Q: The target is a GCN5-related N-acetyltransferase from Chroococcales.

Target sequence: MYSIRPEIKDDVEGVRLLLEKTFGRPQEADLVDTLREREVITLSMVAHIDGQIVGYIAFSPVEIESESSTQKILGLAPLAILPPYQRQEIGSKLVETGLIECQKMGYQAIVVLGAPEFYNRFGFRQASLYQLYSSFDIPSEFFMVKELLNGALGGHKGVVNYQPEFNQV

Starting nanobody, numbered sequentially along the chain: QVQLAETGGGLVQPGGARTLSCAASESVESMAMMGWYRQAPGKPRELVAEIMISMGTIYGDSLKGRFTISRDNAANTVNLQMNNLAPEDTALYYCNAAPGRGRRGKLYWGQGTQVTVSS

Predicted complex (target, then binder):
Amino acid sequence: MYSIRPEIKDDVEGVRLLLEKTFGRPQEADLVDTLREREVITLSMVAHIDGQIVGYIAFSPVEIESESSTQKILGLAPLAILPPYQRQEIGSKLVETGLIECQKMGYQAIVVLGAPEFYNRFGFRQASLYQLYSSFDIPSEFFMVKELLNGALGGHKGVVNYQPEFNQV
Amino acid sequence: QVQLAETGGGLVQPGGARTLSCAASESVESMAMMGWYRQAPGKPRELVAEIMISMGTIYGDSLKGRFTISRDNAANTVNLQMNNLAPEDTALYYCNAAPGRGRRGKLYWGQGTQVTVSS
């Protein structure tokens, strides 16, 4: 049995261990630490089993280049699940719960980089259909967006920039 | 041009285990994304697992937690550990990679390695 809740201060070490195991290197854990230090994580949630952190999701602000607007758009990253626990669809539940919470907080859309086979079921669509493009050199079908408020992306177009810490990894 | 070569396929008994390896002609540590897909006879290709630097790791839903993707930087491979194999896991398994860094979002594929689970 697992449960999902917002990240708390005591989770920091468990989250680091999870990220290091999942990615096989420290840079993603370091990324999250630097985002915490700058206080730019809008929402982060953990999945846990008996006090062990087995899943993590974070959302942070993104900006569309050459737009002068007060956009309420977040980027979903990272998403990580400890390998022995993937059969329980913990990743799907983290995404679903995170999207609901972001919508309750008044955010308009979420972008993500990842396989469409996973993200399509949550209502993400290829971002280029909305004239939004990744700043990372990744195949375009992997950059996806979901409107949380219908029509929210109307009139917004361009390259989407994640927080600068994402450029260091 | 990134070259990807899968190894480790073959015939396996039900309940068995196997590790597939994907060797890359460039450093796997610097690849923006590497993943595994499979295609069973008469079925569309499906996601098995993906690592995308800074963004996440994800797995296909049909795997029931039996498969694990990992990077081995020393061997310069991306590995797929498969446990408790069943006949429905019989498929051609492909590795892919997007190296990033000025490659215009190019996606490279290996030739695939066959895994056959006896019935």

All structures and changes in binding here are predictions, not measurements.

Round 1 makes E50L in the nanobody's CDR2, with G100M and R104D in CDR3. What happens?

A: The modelled interaction gets weaker, so the starting design remains the template. Leu50 still lies against target Ala115 and Phe142, but cannot make the glutamate's hydrogen bond to the Ala115 backbone. Met100 gains a backbone bond to target Asp137, and Asp104 keeps one while bringing a like charge near it. The lost bond or the added charge could be costly, but the mutations are not separated.

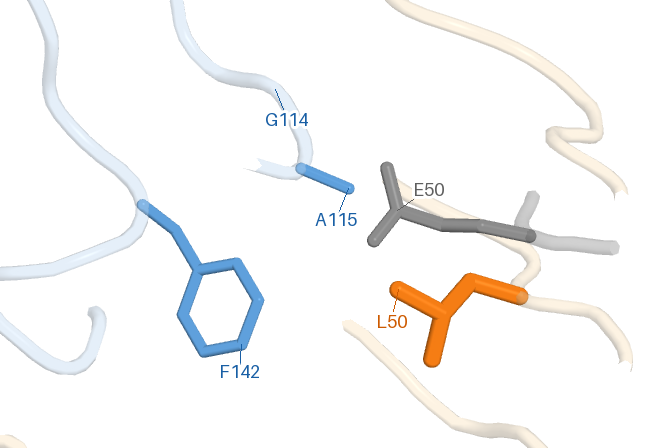
E50L beside target Gly114, Ala115 and Phe142, with the old side chain gray, the new one orange and target residues blue. Each close-up shows one of several predicted models, with close polar atoms joined by dashes; some don't hold up in repeat predictions, and the text doesn't count them.

Q: What about G100K alone?

A: It ranks lower and is dropped. Gly100 only grazes target Asp137, whereas lysine bonds to the backbones of Asp137 and Val169. In CDR2, however, Ile53 loses contact with target Arg25 and Ser54 loses its bond to target Glu28. Gains in one loop may be paid for in another.

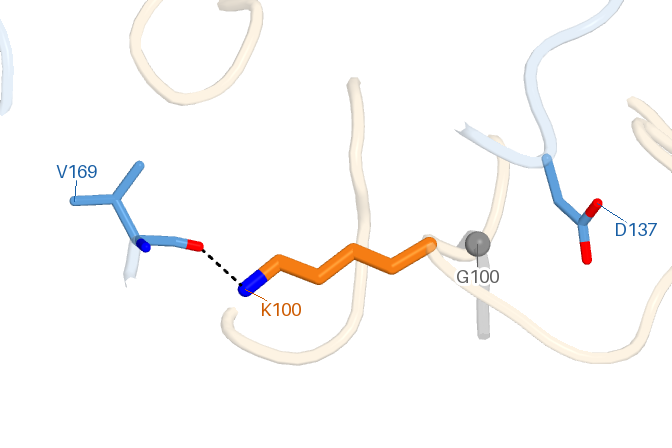
G100K with target Asp137 and Val169.

Q: And G102N, further along CDR3?

A: The prediction is about the same, so the template stays. Either residue bonds to target Asp137 through its own backbone, which may explain why the side chain matters little.

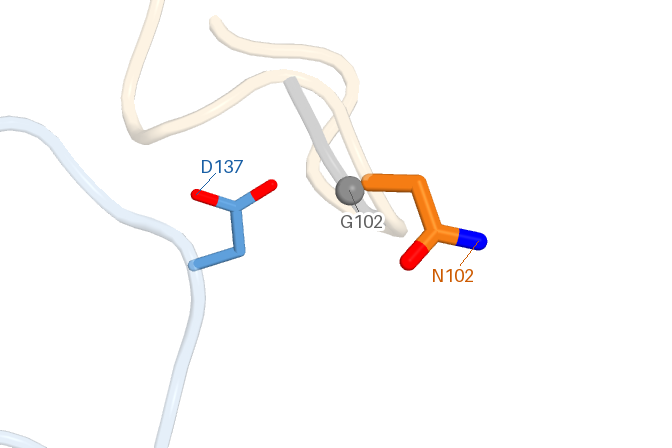
G102N with target Asp137.

Q: What does S54G do in CDR2?

A: Predicted affinity increases, and this becomes the template. Position 54 keeps its backbone bond to target Glu28, while its neighbors gain hydrophobic contacts: Ile51 with target Phe23, Met55 with Phe166 and Ile58 with Tyr119. Glycine's small size and backbone freedom plausibly let the loop settle against these aromatic rings.

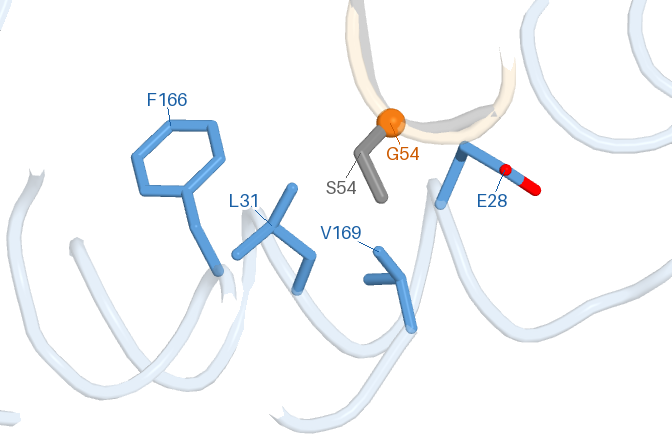
S54G with target Glu28, Leu31, Phe166 and Val169.

Q: Round 5 combines A32M in CDR1, I53S in CDR2 and G105E in CDR3. How does it fare?

A: It comes out ahead in the prediction, and all three join the template. Ala32 hardly reaches target Ile138, but the longer methionine rests against both Ile138 and Phe136. Ser53 exchanges isoleucine's packing against target Arg25 and Val169 for a hydrogen bond to Arg25, a natural partner for a hydroxyl. Glu105 leans on target Asp137 without glycine's backbone bond, while Gly100 now forms one. No single mutation can be given the credit.

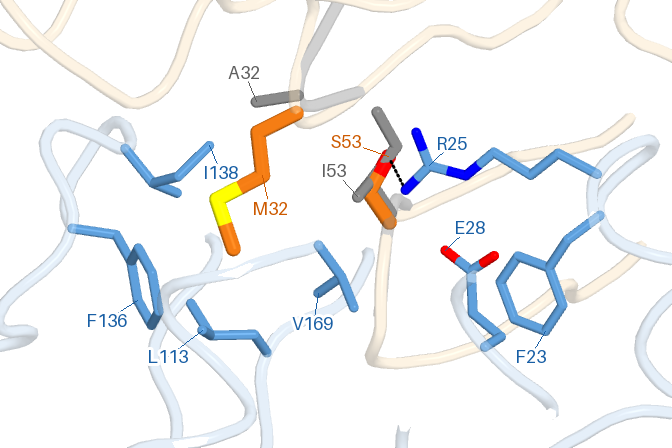
I53S and A32M with target Phe23, Arg25, Glu28, Leu113, Phe136, Ile138 and Val169.

Q: How does T57Q in CDR2 compare?

A: It ranks level with the template and is not kept. Glutamine gives up threonine's contact with target Phe23 and adds a hydrogen bond to the backbone of target Thr22, perhaps an even trade. The backbone pairing with target Leu79 persists.

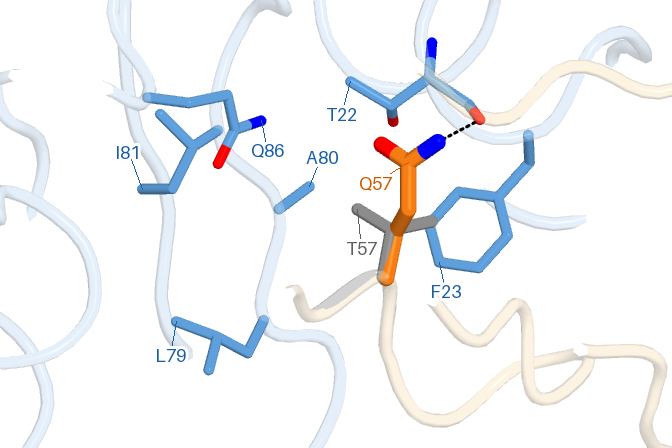
T57Q with target Thr22, Phe23, Leu79, Ala80, Ile81 and Gln86.

Q: What follows from E50P, with E105Q and L107F in CDR3?

A: The predicted effect is strongly negative, and the set is discarded. Proline loses the bond to the target's Ala115 backbone and may distort the nanobody's strand. Gln105 has no stable contact, and Phe107 lies along target Asp137, Ile138 and Pro139, where leucine met Phe142. The pose shifts, taking framework Leu47 off target Ala115 and Glu117, so the cause is hard to localize.

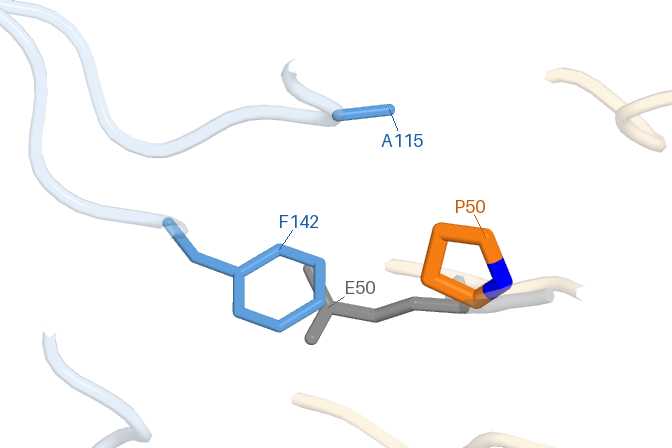
E50P with target Ala115 and Phe142, the old binder laid onto the new pose.

Q: And E50W, G56D and I58D, all in CDR2?

A: Predicted affinity decreases sharply, leaving the template as it is. Tryptophan also lacks the Ala115 bond. Asp56, like the glycine, only skims the target, but puts a charge near Phe23 and Leu79. Asp58 abandons isoleucine's contacts with target Ala115, Phe118 and Tyr119, and the pose shifts. Charged groups probably suit these nonpolar surfaces poorly, though tryptophan's bulk could contribute.

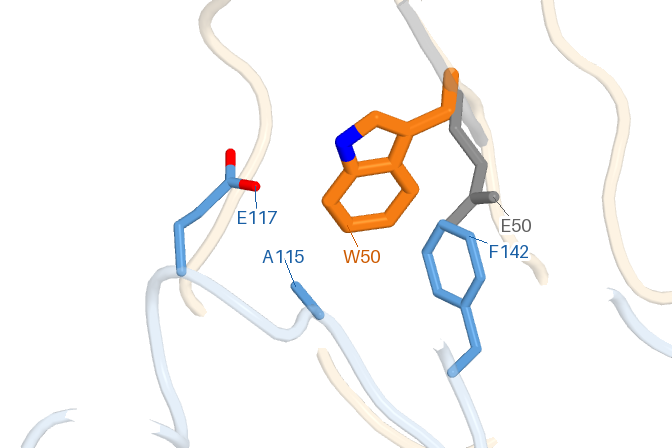
E50W with target Ala115, Glu117 and Phe142, the old binder laid onto the new pose.

Q: Round 9 brings E29F in CDR1, G56L in CDR2 and K106L in CDR3. What is the result?

A: It ranks far lower and is set aside. No reliable pose emerges, so the new contacts are unknown. In the template, Glu29 hydrogen-bonds to target Gln27, Gly56 sits near Phe23 and Leu79, and Lys106 brushes Pro139. Phenylalanine cannot make that side-chain bond, and leucine may crowd position 56, but both explanations are conjecture.

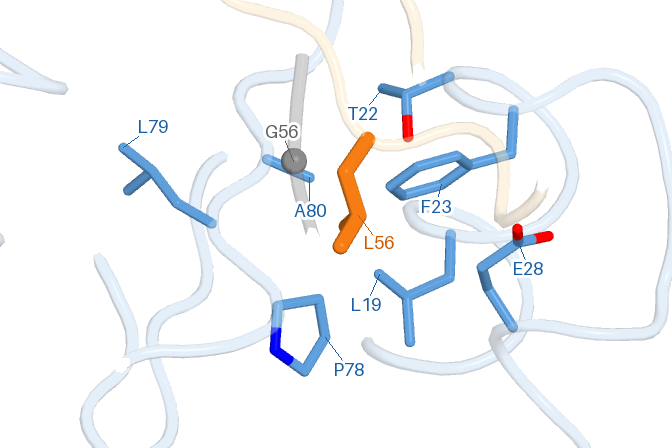
G56L with target Leu19, Thr22, Phe23, Glu28, Pro78, Leu79 and Ala80, the variant laid onto the earlier design's pose.

Q: What about M32K, T57V and R101K, one in each CDR?

A: The modelled interaction is essentially unchanged, and the template stands. Valine, shaped like threonine, preserves the contacts with target Thr22, Phe23 and Leu79. Lys32 keeps target Phe136 but loses Ile138. Lys101 only grazes target Asp137, giving up arginine's contact with Phe136 and bond to the Val169 backbone. Those contacts appear dispensable, at least in this combination.

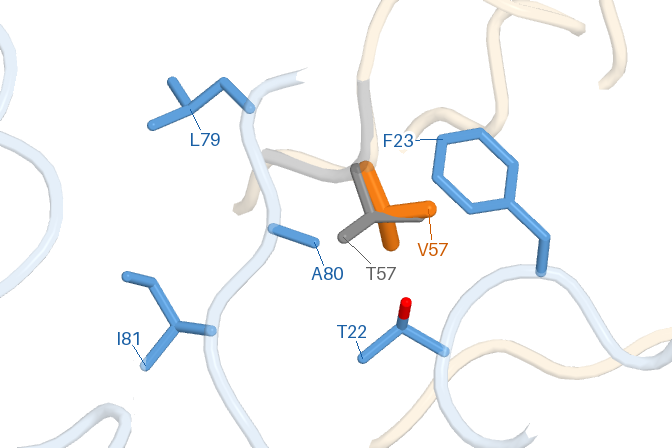
T57V with target Thr22, Phe23, Leu79, Ala80 and Ile81.

Q: Does I51L in CDR2 change anything?

A: The predicted effect is neutral, so Ile51 stays. Both isomers offer target Phe23 a similar hydrophobic surface. Elsewhere, Glu29 gains a salt bridge to target Arg25, while Met52 leaves Phe142 and Thr57 leaves Phe23.

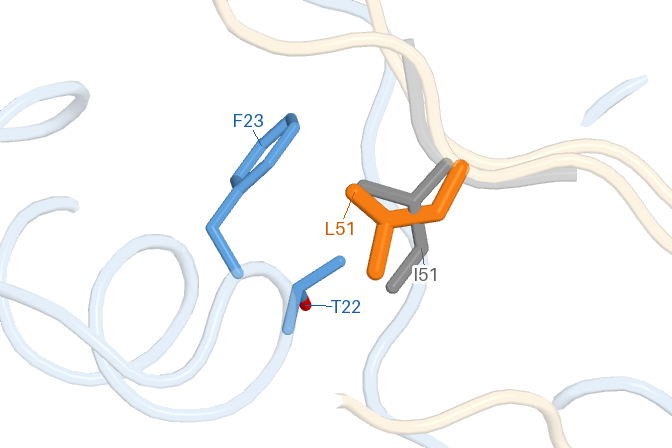
I51L with target Thr22 and Phe23.

Q: And reversing a charge with E105K?

A: Predicted affinity holds steady, and Glu105 is retained. Lysine might be expected to pair with target Asp137, yet it simply rests against it, as glutamate does. Charge seems to count for little here.

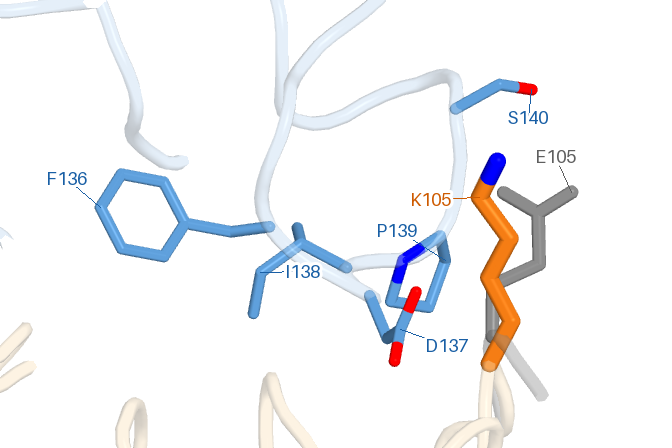
E105K with target Phe136, Asp137, Ile138, Pro139 and Ser140.

Q: Round 13 tries T57Y, G100P and E105Y. Where does it land?

A: Far behind in the prediction, so nothing carries forward. Tyr57 keeps target Thr22 and Leu79 but loses Phe23, as Gln57 did without penalty. Tyr105 adds a backbone bond to target Asp137 and contacts with Ile138 and Pro139. Pro100 loses glycine's backbone bond to Asp137. Proline stiffens a loop and has no amide hydrogen to donate, making it a suspect, although the tyrosines are not excluded.

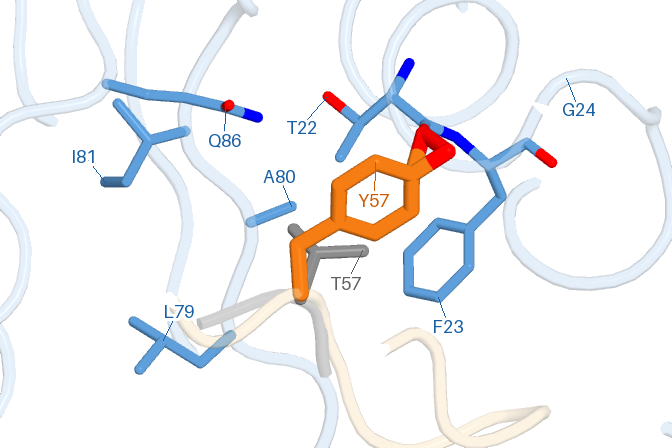
T57Y with target Thr22, Phe23, Gly24, Leu79, Ala80, Ile81 and Gln86.

Q: How about Y59K in CDR2, with G102Q and K106E?

A: The modelled interaction gets much weaker, and these are dropped. Lys59 keeps tyrosine's contact with target Gln86 and adds a backbone bond to Gln88. Gln102 loses the bond to target Asp137, and position 106 still only brushes Pro139. Ser53's bond to target Arg25 and Leu47's to Glu117 also disappear. These scattered losses may add up, but which mutation drives them is unclear.

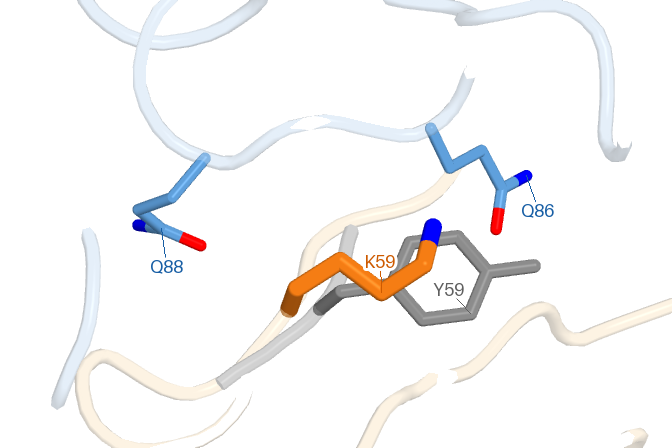
Y59K with target Gln86 and Gln88.

Q: What do S53G, Y59H and R101E do together?

A: They rank much lower, so the template is unchanged. Gly53 has no hydroxyl for target Arg25, although His59 adds a hydrogen bond to target Gln86. Glu101 loses arginine's contacts, as Lys101 did harmlessly, but also places a negative charge near target Asp137. Repulsion might explain why Gly100 and Arg103 lose their backbone bonds to that residue.

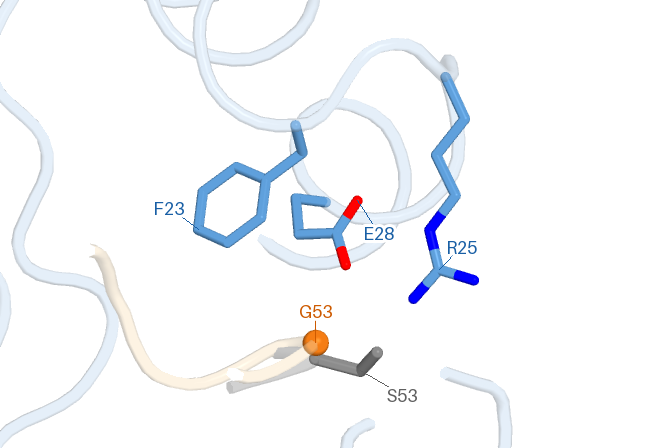
S53G with target Phe23, Arg25 and Glu28.

Q: And T57I by itself?

A: It ties with the template in the prediction and is not adopted. Isoleucine keeps threonine's packing against target Thr22 and Phe23 and its backbone pairing with Leu79, suggesting that the hydroxyl is unnecessary.

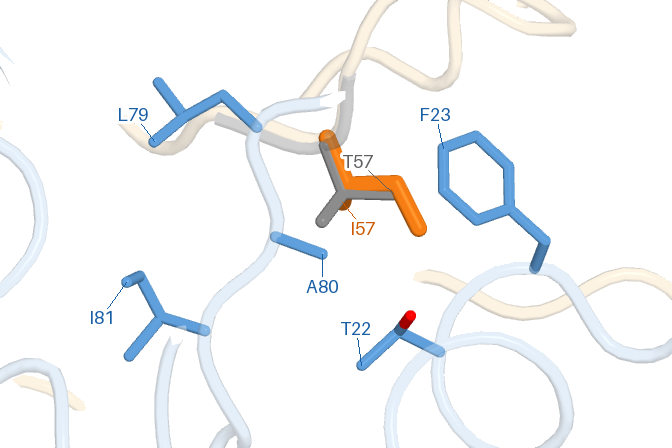
T57I with target Thr22, Phe23, Leu79, Ala80 and Ile81.

Q: Round 17 makes M32Y, R101L and L107V. What is predicted?

A: A large decrease in predicted affinity, so none is kept. The nanobody adopts a different pose. Tyr32 leaves target Phe136 and Ile138, and the shorter Val107 no longer reaches Phe142. Leu101 nestles against target Leu113, Phe136 and Val169 and pairs with the Val169 backbone, but these local gains apparently cannot offset the rearrangement.

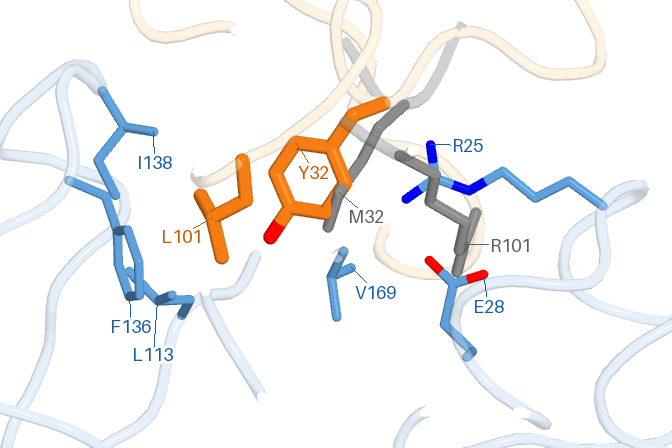
R101L and M32Y with target Arg25, Glu28, Leu113, Phe136, Ile138 and Val169, the old binder laid onto the new pose.

Q: What about L107I alone?

A: The ranking hardly moves, and Leu107 stays. Isoleucine keeps target Phe142 and adds Pro139, while Met52 loses its own contact with Phe142. Either isomer seems to suit this hydrophobic spot.

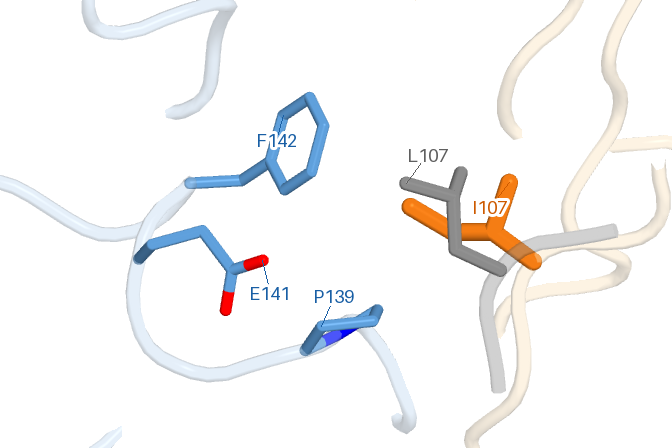
L107I with target Pro139, Glu141 and Phe142.

Q: Which design is best overall?

A: The round 5 template, carrying A32M, I53S, S54G and G105E. It ranks far higher than the start, with a confidently predicted interface.

Final sequence: QVQLAETGGGLVQPGGARTLSCAASESVESMMMMGWYRQAPGKPRELVAEIMSGMGTIYGDSLKGRFTISRDNAANTVNLQMNNLAPEDTALYYCNAAPGRGRREKLYWGQGTQVTVSS

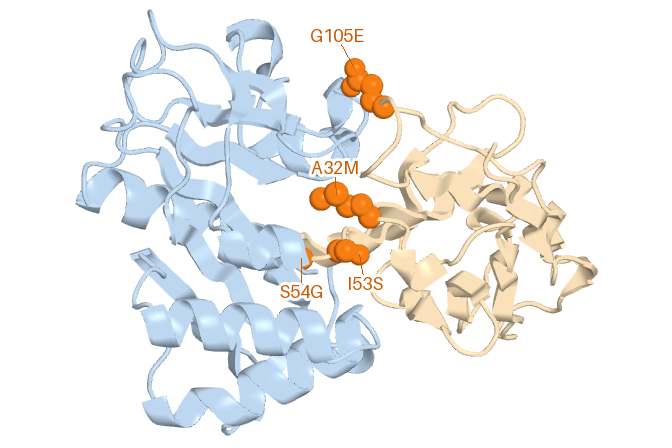
The final complex, with the target pale blue, the binder pale orange and side chains that differ from the start as orange spheres.

Q: What does this target want from a binder?

A: The predictions favor a CDR2 that pairs its backbone with target Leu79, through Met55 and Thr57, and covers the surrounding nonpolar surface. Ile51 meets target Phe23, Met52 and Met55 lie against Leu113 and nearby aromatics, and Ile58 meets Phe118 and Tyr119. Glycine at 54 is the only gain traced to a single mutation. The best design also has Glu50 bonding to the target's Ala115 backbone, Ser53 bonding to Arg25, and Met32 against Phe136 and Ile138.

CDR3 holds target Asp137 mainly through its backbone, with glycine favored at 100 and leucine or isoleucine at 107 against target Phe142. Position 57 tolerates threonine, valine, isoleucine or glutamine, and 105 accepts either charge.

The predictions disfavor lysine at 100. They also caution against replacing Glu50, enlarging Gly56, and placing proline at 100 or acids at 58 and 101, though those changes appear only alongside other mutations.